The surface that the nanobody covered was a small patch on an OST-HTH/LOTUS domain-containing protein from Acetobacterium: the end of a helix, the loop leading out of it, and a few residues in and just beyond a nearby strand. All structures and binding changes described here were computed, and none was measured.

The target sequence, possibly one domain of the protein, was: MIRNITSEKNGSSQKDIQLKKELIQSFQLIVSENADPSGWANLGLVGSQIAQKHPTFKSKNYGYAKLRSLLEALNLFDIEVRKTANSKNPEALIRNKPQLKVKNAGL

The starting nanobody was: QVQLQESGGGLVQAGGSLRLSCAASGNISSIYTMGWYRQAPGKEREFVAGIKGDRTAYADSVKGRFTISRDNAKNTVYLQMNSLKPEDTAVYYCAARPRYYTDYYWGQGTQVTVSS

Predicted structure:
Amino acid sequence: MIRNITSEKNGSSQKDIQLKKELIQSFQLIVSENADPSGWANLGLVGSQIAQKHPTFKSKNYGYAKLRSLLEALNLFDIEVRKTANSKNPEALIRNKPQLKVKNAGL
Amino acid sequence: QVQLQESGGGLVQAGGSLRLSCAASGNISSIYTMGWYRQAPGKEREFVAGIKGDRTAYADSVKGRFTISRDNAKNTVYLQMNSLKPEDTAVYYCAARPRYYTDYYWGQGTQVTVSS
Repeated sequence: MIRNITSEKNGSSQKDIQLKKELIQSFQLIVSENADPSGWANLGLVGSQIAQKHPTFKSKNYGYAKLRSLLEALNLFDIEVRKTANSKNPEALIRNKPQLKVKNAGL
Repeated sequence: QVQLQESGGGLVQAGGSLRLSCAASGNISSIYTMGWYRQAPGKEREFVAGIKGDRTAYADSVKGRFTISRDNAKNTVYLQMNSLKPEDTAVYYCAARPRYYTDYYWGQGTQVTVSS
């Protein structure tokens, strides 16, 4: 499934203005593999892994000055800035959004 | 296709202890992360404890009282819950994520009720 980023769509070449499904899946996997057991990963580390695995990818080619803004626009991730245990500085953290709604409430 | 079966829930007095178990079965050849989440009525499901390899993490509200452990040979995760409080009352869900998956498999949940 191709996830559309809503800027700059005109229909003449959908592949030219959309992230490929495989790239989106790679971002999600990078988050999962770098996450601690709670599911949260350091956004800086995720960004470095994305750059390493996808050296031709640039968020500005999709209309976003920063990778974080692109990731927020995908609506597949939660991003928080918080002070973590043993960290002296606030860190940006990212996780994959939970897909499941409250399952037992909806039995 | 992974199935998760929780057990060990029940009713306990405040200050008491319970031990939850979650056994994973099915296509489990690469289970990577396992953990526990909980959901109280009217609240969102929240992280409680998780284990990934030899690393563990805990929600702040349970640190020092709950201990997660794992028997890799059985693909079973345990949650030892000590010094239970009424605010620990919730349905507790086991979660498992195989390597190269982005989502969790979930159990059906087990009720823990802590009376004051």

Residues are numbered sequentially along each chain, without an antibody numbering scheme. In the starting model, binder residues Phe47, Lys52, Arg55 and Ala57 gathered around Pro37 in the target's loop. The binder's CDR3 lay along the helix, meeting target Gln28, Leu29, Ser32 and Glu33, and also reached target Gln99. A script chose the mutations, and each was made on the best design so far and compared with it.

The first step, p.Gly50Leu in CDR2, sent computed binding sharply down. Binder Gly50 had only grazed target Pro37, and with leucine there the nanobody could no longer be placed reliably. Glycine has no side chain, so it probably left room that the target's loop needed in order to approach.

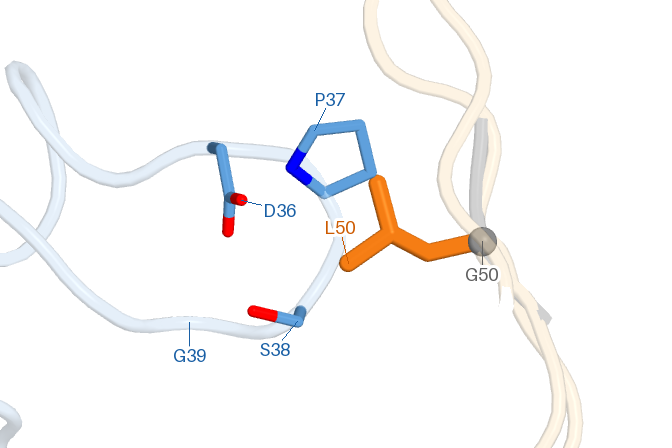
Close-up of p.Gly50Leu laid onto the earlier pose, with the old residue in gray, the new side chain in orange, and target Asp36, Pro37, Ser38 and Gly39 in blue. Each close-up shows one of several predicted models, with close polar atoms joined by dashes; some don't hold up in repeat predictions, and the text doesn't count them.

One position along, p.Ile51Val was predicted to be harmless but no improvement, and it was not kept. Both side chains made only glancing contact with target Pro37. Valine is a branched hydrophobe one carbon smaller than isoleucine, and that carbon seemed to matter little.

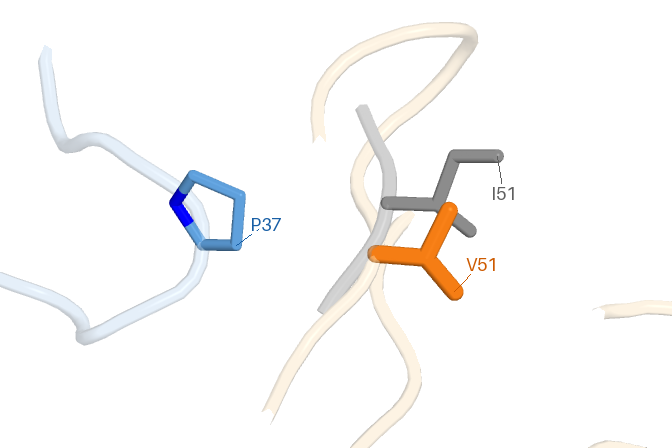
The p.Ile51Val mutation beside target Pro37.

With p.Tyr101His in CDR3, computed binding stayed about level, and the tyrosine remained. Either ring left this position just brushing target Leu29 and Ser32, which suggested that the interface asked little of the tyrosine's particular chemistry.

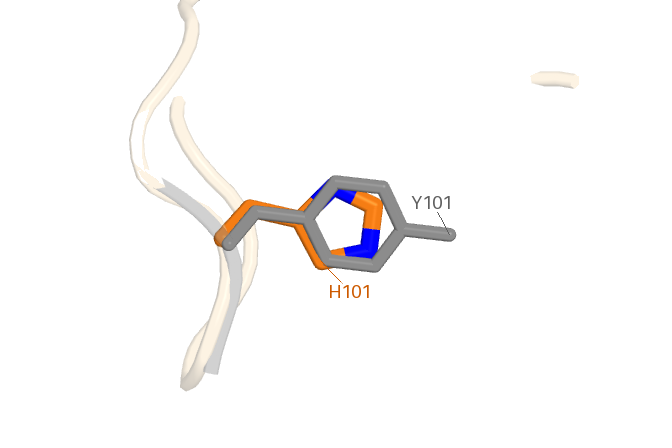
The p.Tyr101His mutation, with no target residue near enough to be drawn.

The neighboring mutation p.Tyr100Pro was expected to give a much weaker binder. Binder Tyr100 had used its backbone to hydrogen-bond to target Glu33, whereas the variant had no dependable binding geometry. Proline lacks an amide hydrogen and restricts the main chain, so it may have removed that bond, reshaped CDR3, or both.

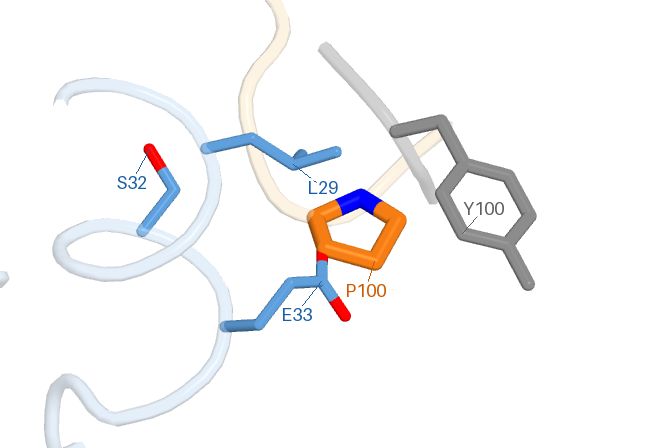
The p.Tyr100Pro variant laid onto the earlier pose, with target Leu29, Ser32 and Glu33.

In CDR1, p.Tyr32Asn left the modelled interface essentially unchanged and was set aside. Neither the tyrosine nor the smaller, polar asparagine held a consistent contact with the target, so there was apparently little to lose.

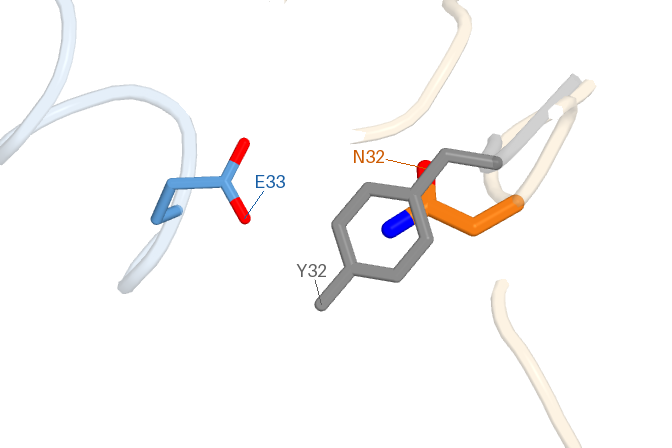
The p.Tyr32Asn mutation and target Glu33.

Back in CDR3, p.Thr102Glu was predicted to be harmful. Binder Thr102 had rested against target Gln28 and Leu29, and the glutamate variant found no convincing placement. A carboxylate is costly to strip of water, and a leucine neighbor would probably have offered nothing in return.

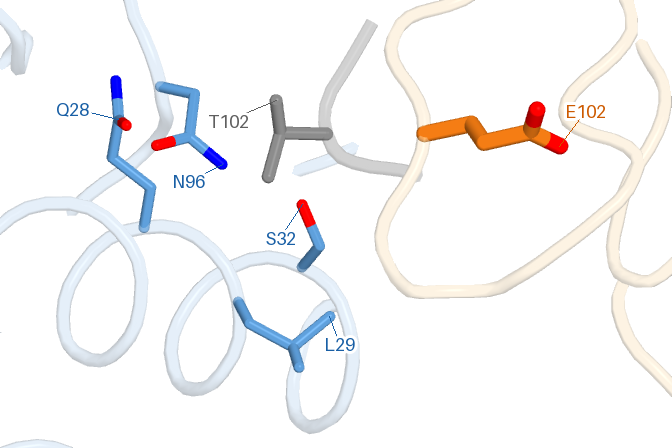
The p.Thr102Glu variant laid onto the earlier pose, with target Gln28, Leu29, Ser32 and Asn96.

The next step, p.Tyr32Arg, made no appreciable difference to computed binding. Where tyrosine had lacked a stable partner, arginine formed a salt bridge with target Glu33. Binder Arg45 also came against target Leu100, and the backbone of binder Tyr101 hydrogen-bonded to target Ser32. These added contacts did not explain the flat result, and the mutation was not carried forward.

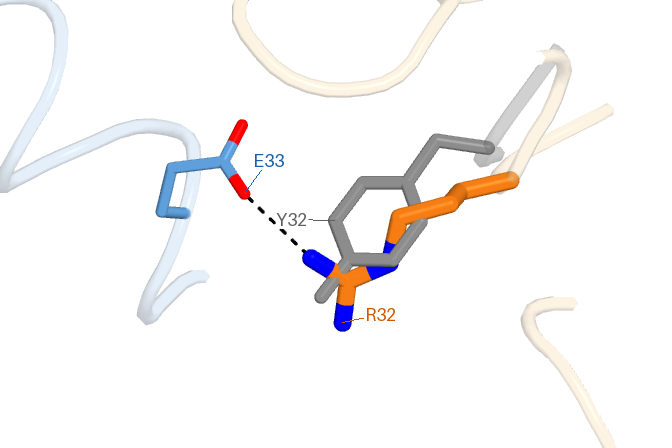
The p.Tyr32Arg mutation and target Glu33.

The modelled interface deteriorated with p.Asp103Leu in CDR3. Leucine lay against target Gln99 just as aspartate had, so the contacts gave no clear reason. A purely hydrophobic side chain may have been a poorer match for this polar neighbor.

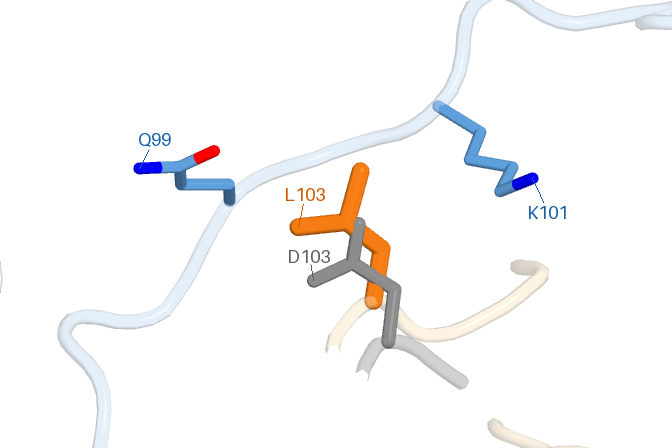
The p.Asp103Leu mutation with target Gln99 and Lys101.

The CDR2 variant p.Gly50Gln was expected to be a far weaker binder. Glycine's light touch on target Pro37 gave way to a complex with no trustworthy arrangement. Since polar glutamine fared as badly as leucine, size looked a likelier cause than polarity.

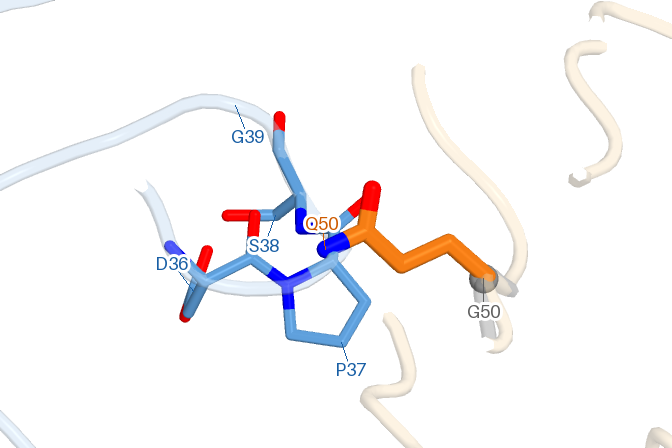
The p.Gly50Gln variant laid onto the earlier pose, with the target loop from Asp36 to Gly39.

Computed binding went down with p.Lys52Ile, also in CDR2. Binder Lys52 had hydrogen-bonded to the backbone of target Glu33 and Ala35 while leaning on Pro37, and without it the pose became uncertain. An amino group suits the free carbonyls at the end of a helix, and isoleucine's side chain could not have supplied those bonds.

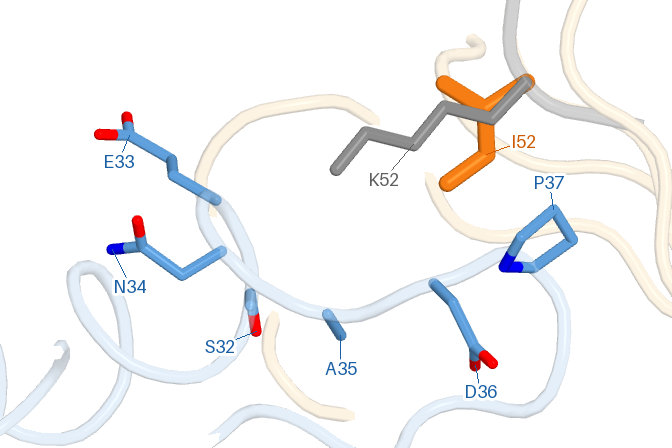
The p.Lys52Ile mutation with target residues Ser32 through Pro37.

Next came p.Gly50Phe, which was predicted to be severely harmful. Once again a position that had just reached target Pro37 received a large side chain, and no well-defined complex emerged. Aliphatic, polar and aromatic replacements had now behaved alike, consistent with a shortage of space.

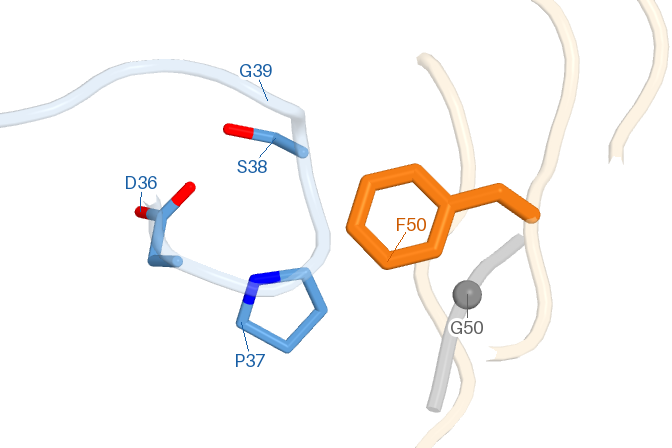
The p.Gly50Phe mutation with the target loop from Asp36 to Gly39.

With p.Thr102Ile in CDR3, the modelled interface improved, and this variant became the best design so far. Isoleucine kept threonine's contacts with target Gln28 and Leu29 and extended to Gln25, a helical turn away. Target Ser32 also gained hydrogen bonds from binder Arg97 and the backbone of binder Tyr101. Isoleucine preserves threonine's branching while adding nonpolar surface, which plausibly seated CDR3 better on the helix. That reading also fitted the poor showing of glutamate here.

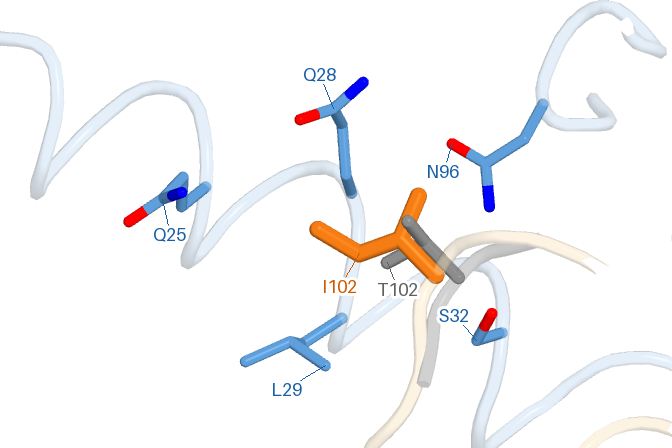
The p.Thr102Ile mutation with target Gln25, Gln28, Leu29, Ser32 and Asn96.

On that background, p.Thr33Ile in CDR1 was predicted to be helpful, and it too was carried forward. Threonine had only skimmed target Pro37, whereas isoleucine lightly touched Ala35 and Asp36 as well, and binder Ala57 gained contact with target Ser38. The isoleucine's own contacts were slight, so the benefit may have come from a snugger fit around the loop as a whole.

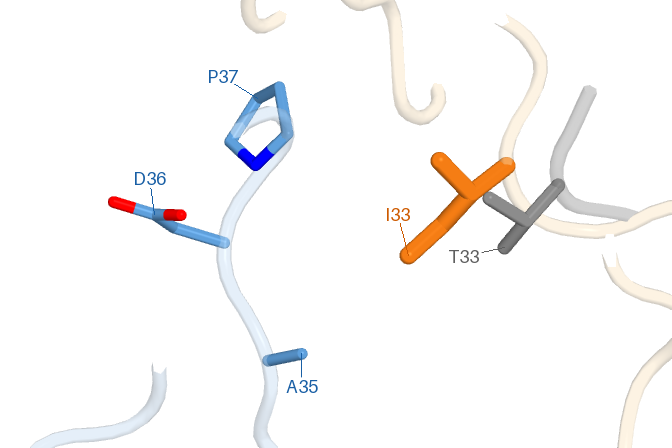
The p.Thr33Ile mutation with target Ala35, Asp36 and Pro37.

The CDR2 mutation p.Ile51Phe drove computed binding steeply down. Binder Ile51 had hardly met target Pro37, yet the variant could not be positioned with any certainty. This side chain usually points into a nanobody's core, so a bulky ring may have distorted CDR2 where the smaller valine had been tolerated.

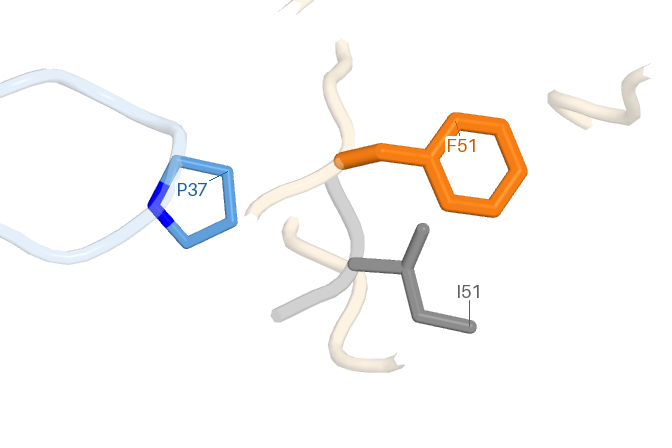
The p.Ile51Phe mutation beside target Pro37.

In CDR3, p.Asp103Tyr was expected to make a weaker binder. Tyrosine maintained the contact with target Gln99, but the adjacent binder Ile102 lost the contact it had by then made with target Asn96. The larger residue may have nudged its neighbor out of place in this design.

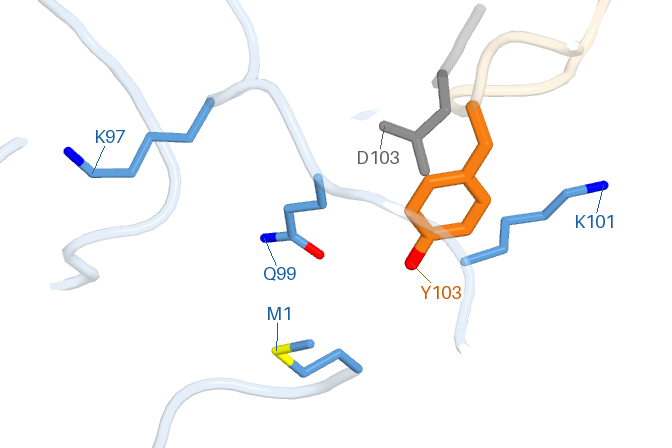
The p.Asp103Tyr mutation with target Met1, Lys97, Gln99 and Lys101.

In the same loop, p.Arg99Tyr made the modelled interface deteriorate badly. In the best design so far, binder Arg99 formed a salt bridge with target Glu33, and the tyrosine variant had no settled pose. Losing the positive charge opposite that glutamate was the simplest explanation.

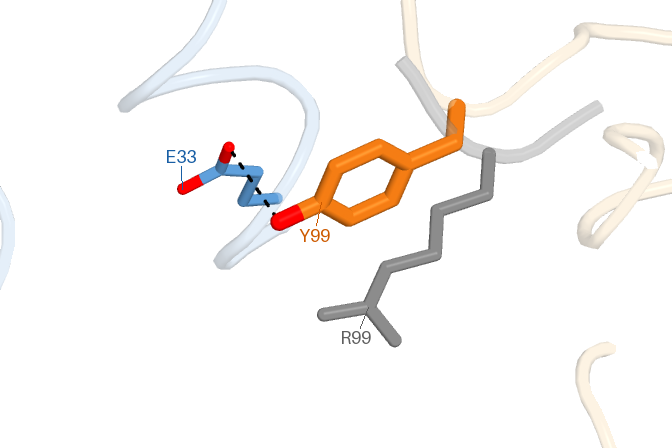
The p.Arg99Tyr mutation and target Glu33.

Computed binding went up with p.Tyr32Val in CDR1, which joined the two isoleucines in the best design so far. By this stage binder Tyr32 lay against target Glu33, while valine made no persistent target contact, so direct contacts did not account for the gain. Removing the ring might have eased crowding around the glutamate. Asparagine and arginine had been neutral here, but they were tried in the starting design, before the tyrosine was making that contact.

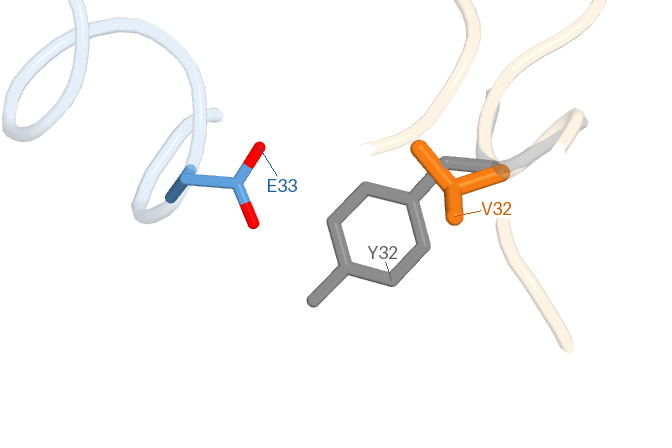
The p.Tyr32Val mutation and target Glu33.

Tried again with binder Val32 in place, p.Asp103Tyr was now predicted to be harmless, though it brought no gain and aspartate stayed. Both residues lay against target Gln99, and this time no contact was lost elsewhere. The cost of the mutation apparently depended on the rest of the design.

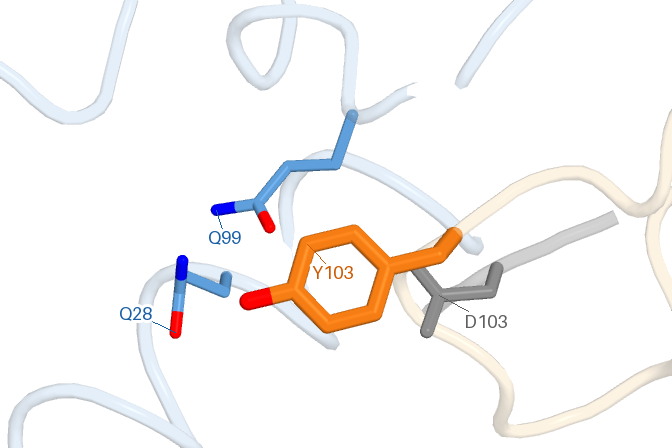
The p.Asp103Tyr mutation with target Gln28 and Gln99.

The CDR2 mutation p.Lys52Arg was expected to yield a weaker binder. Arginine reproduced lysine's hydrogen bonds to the backbone of target Glu33 and Ala35, along with its packing against Pro37, so the contacts left the decline unexplained. The broader guanidinium group may have fitted the end of the helix less comfortably.

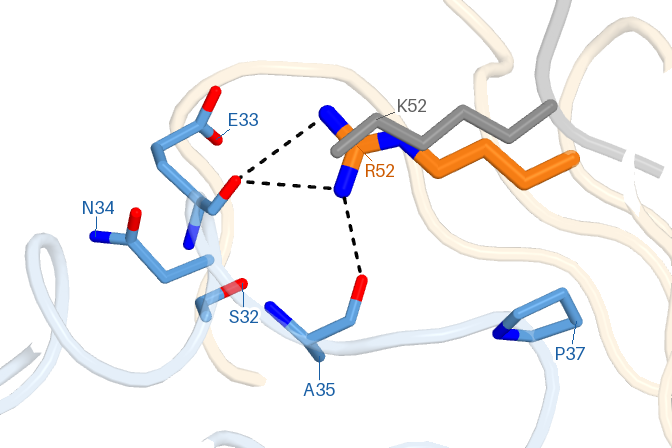
The p.Lys52Arg mutation with target Ser32, Glu33, Asn34, Ala35 and Pro37.

The best design overall combined p.Tyr32Val, p.Thr33Ile and p.Thr102Ile. It was expected to be a much stronger binder than the starting nanobody, although its interface was predicted with only moderate confidence.

Its sequence was: QVQLQESGGGLVQAGGSLRLSCAASGNISSIVIMGWYRQAPGKEREFVAGIKGDRTAYADSVKGRFTISRDNAKNTVYLQMNSLKPEDTAVYYCAARPRYYIDYYWGQGTQVTVSS

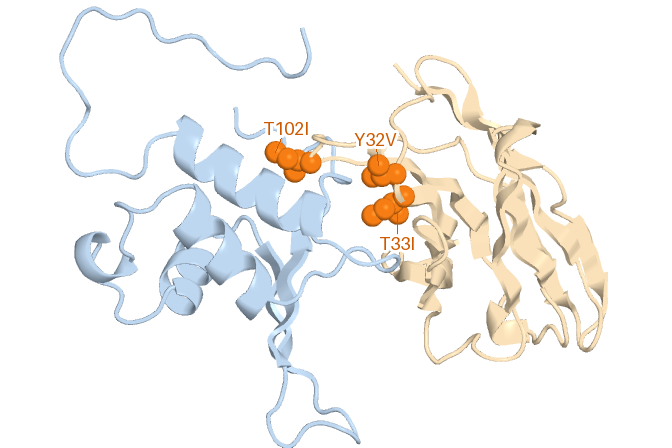
The whole final complex, with the target in pale blue, the binder in pale orange, and the side chains introduced by p.Tyr32Val, p.Thr33Ile and p.Thr102Ile as orange spheres.

Taken together, the predictions favored a binder that fitted closely around target Pro37 while leaving it room. Binder Phe47, Lys52, Arg55 and Ala57 supplied that packing, though of these only Lys52 was varied. Lysine, which also bonded to the target's backbone, was preferred over both isoleucine and arginine. Nearby, the models favored glycine at binder position 50, a modest aliphatic side chain at 51, isoleucine over threonine at 33 and, once both new isoleucines were present, valine over tyrosine at 32.

Along the helix, the predictions favored a branched hydrophobe at binder position 102 against target Gln28, Leu29 and Asn96, and a positive charge at 99 opposite target Glu33. Binder Arg97 and the backbones of Tyr100 and Tyr101 provided hydrogen bonds to target Ser32 and Glu33, and nothing tried at binder position 103 bettered aspartate beside target Gln99. The binder changes that the predictions argued against were bulk at 50 or 51, replacement of Lys52, tyrosine at 99, proline at 100, a negative charge at 102 and, less consistently, a large hydrophobic side chain at 103.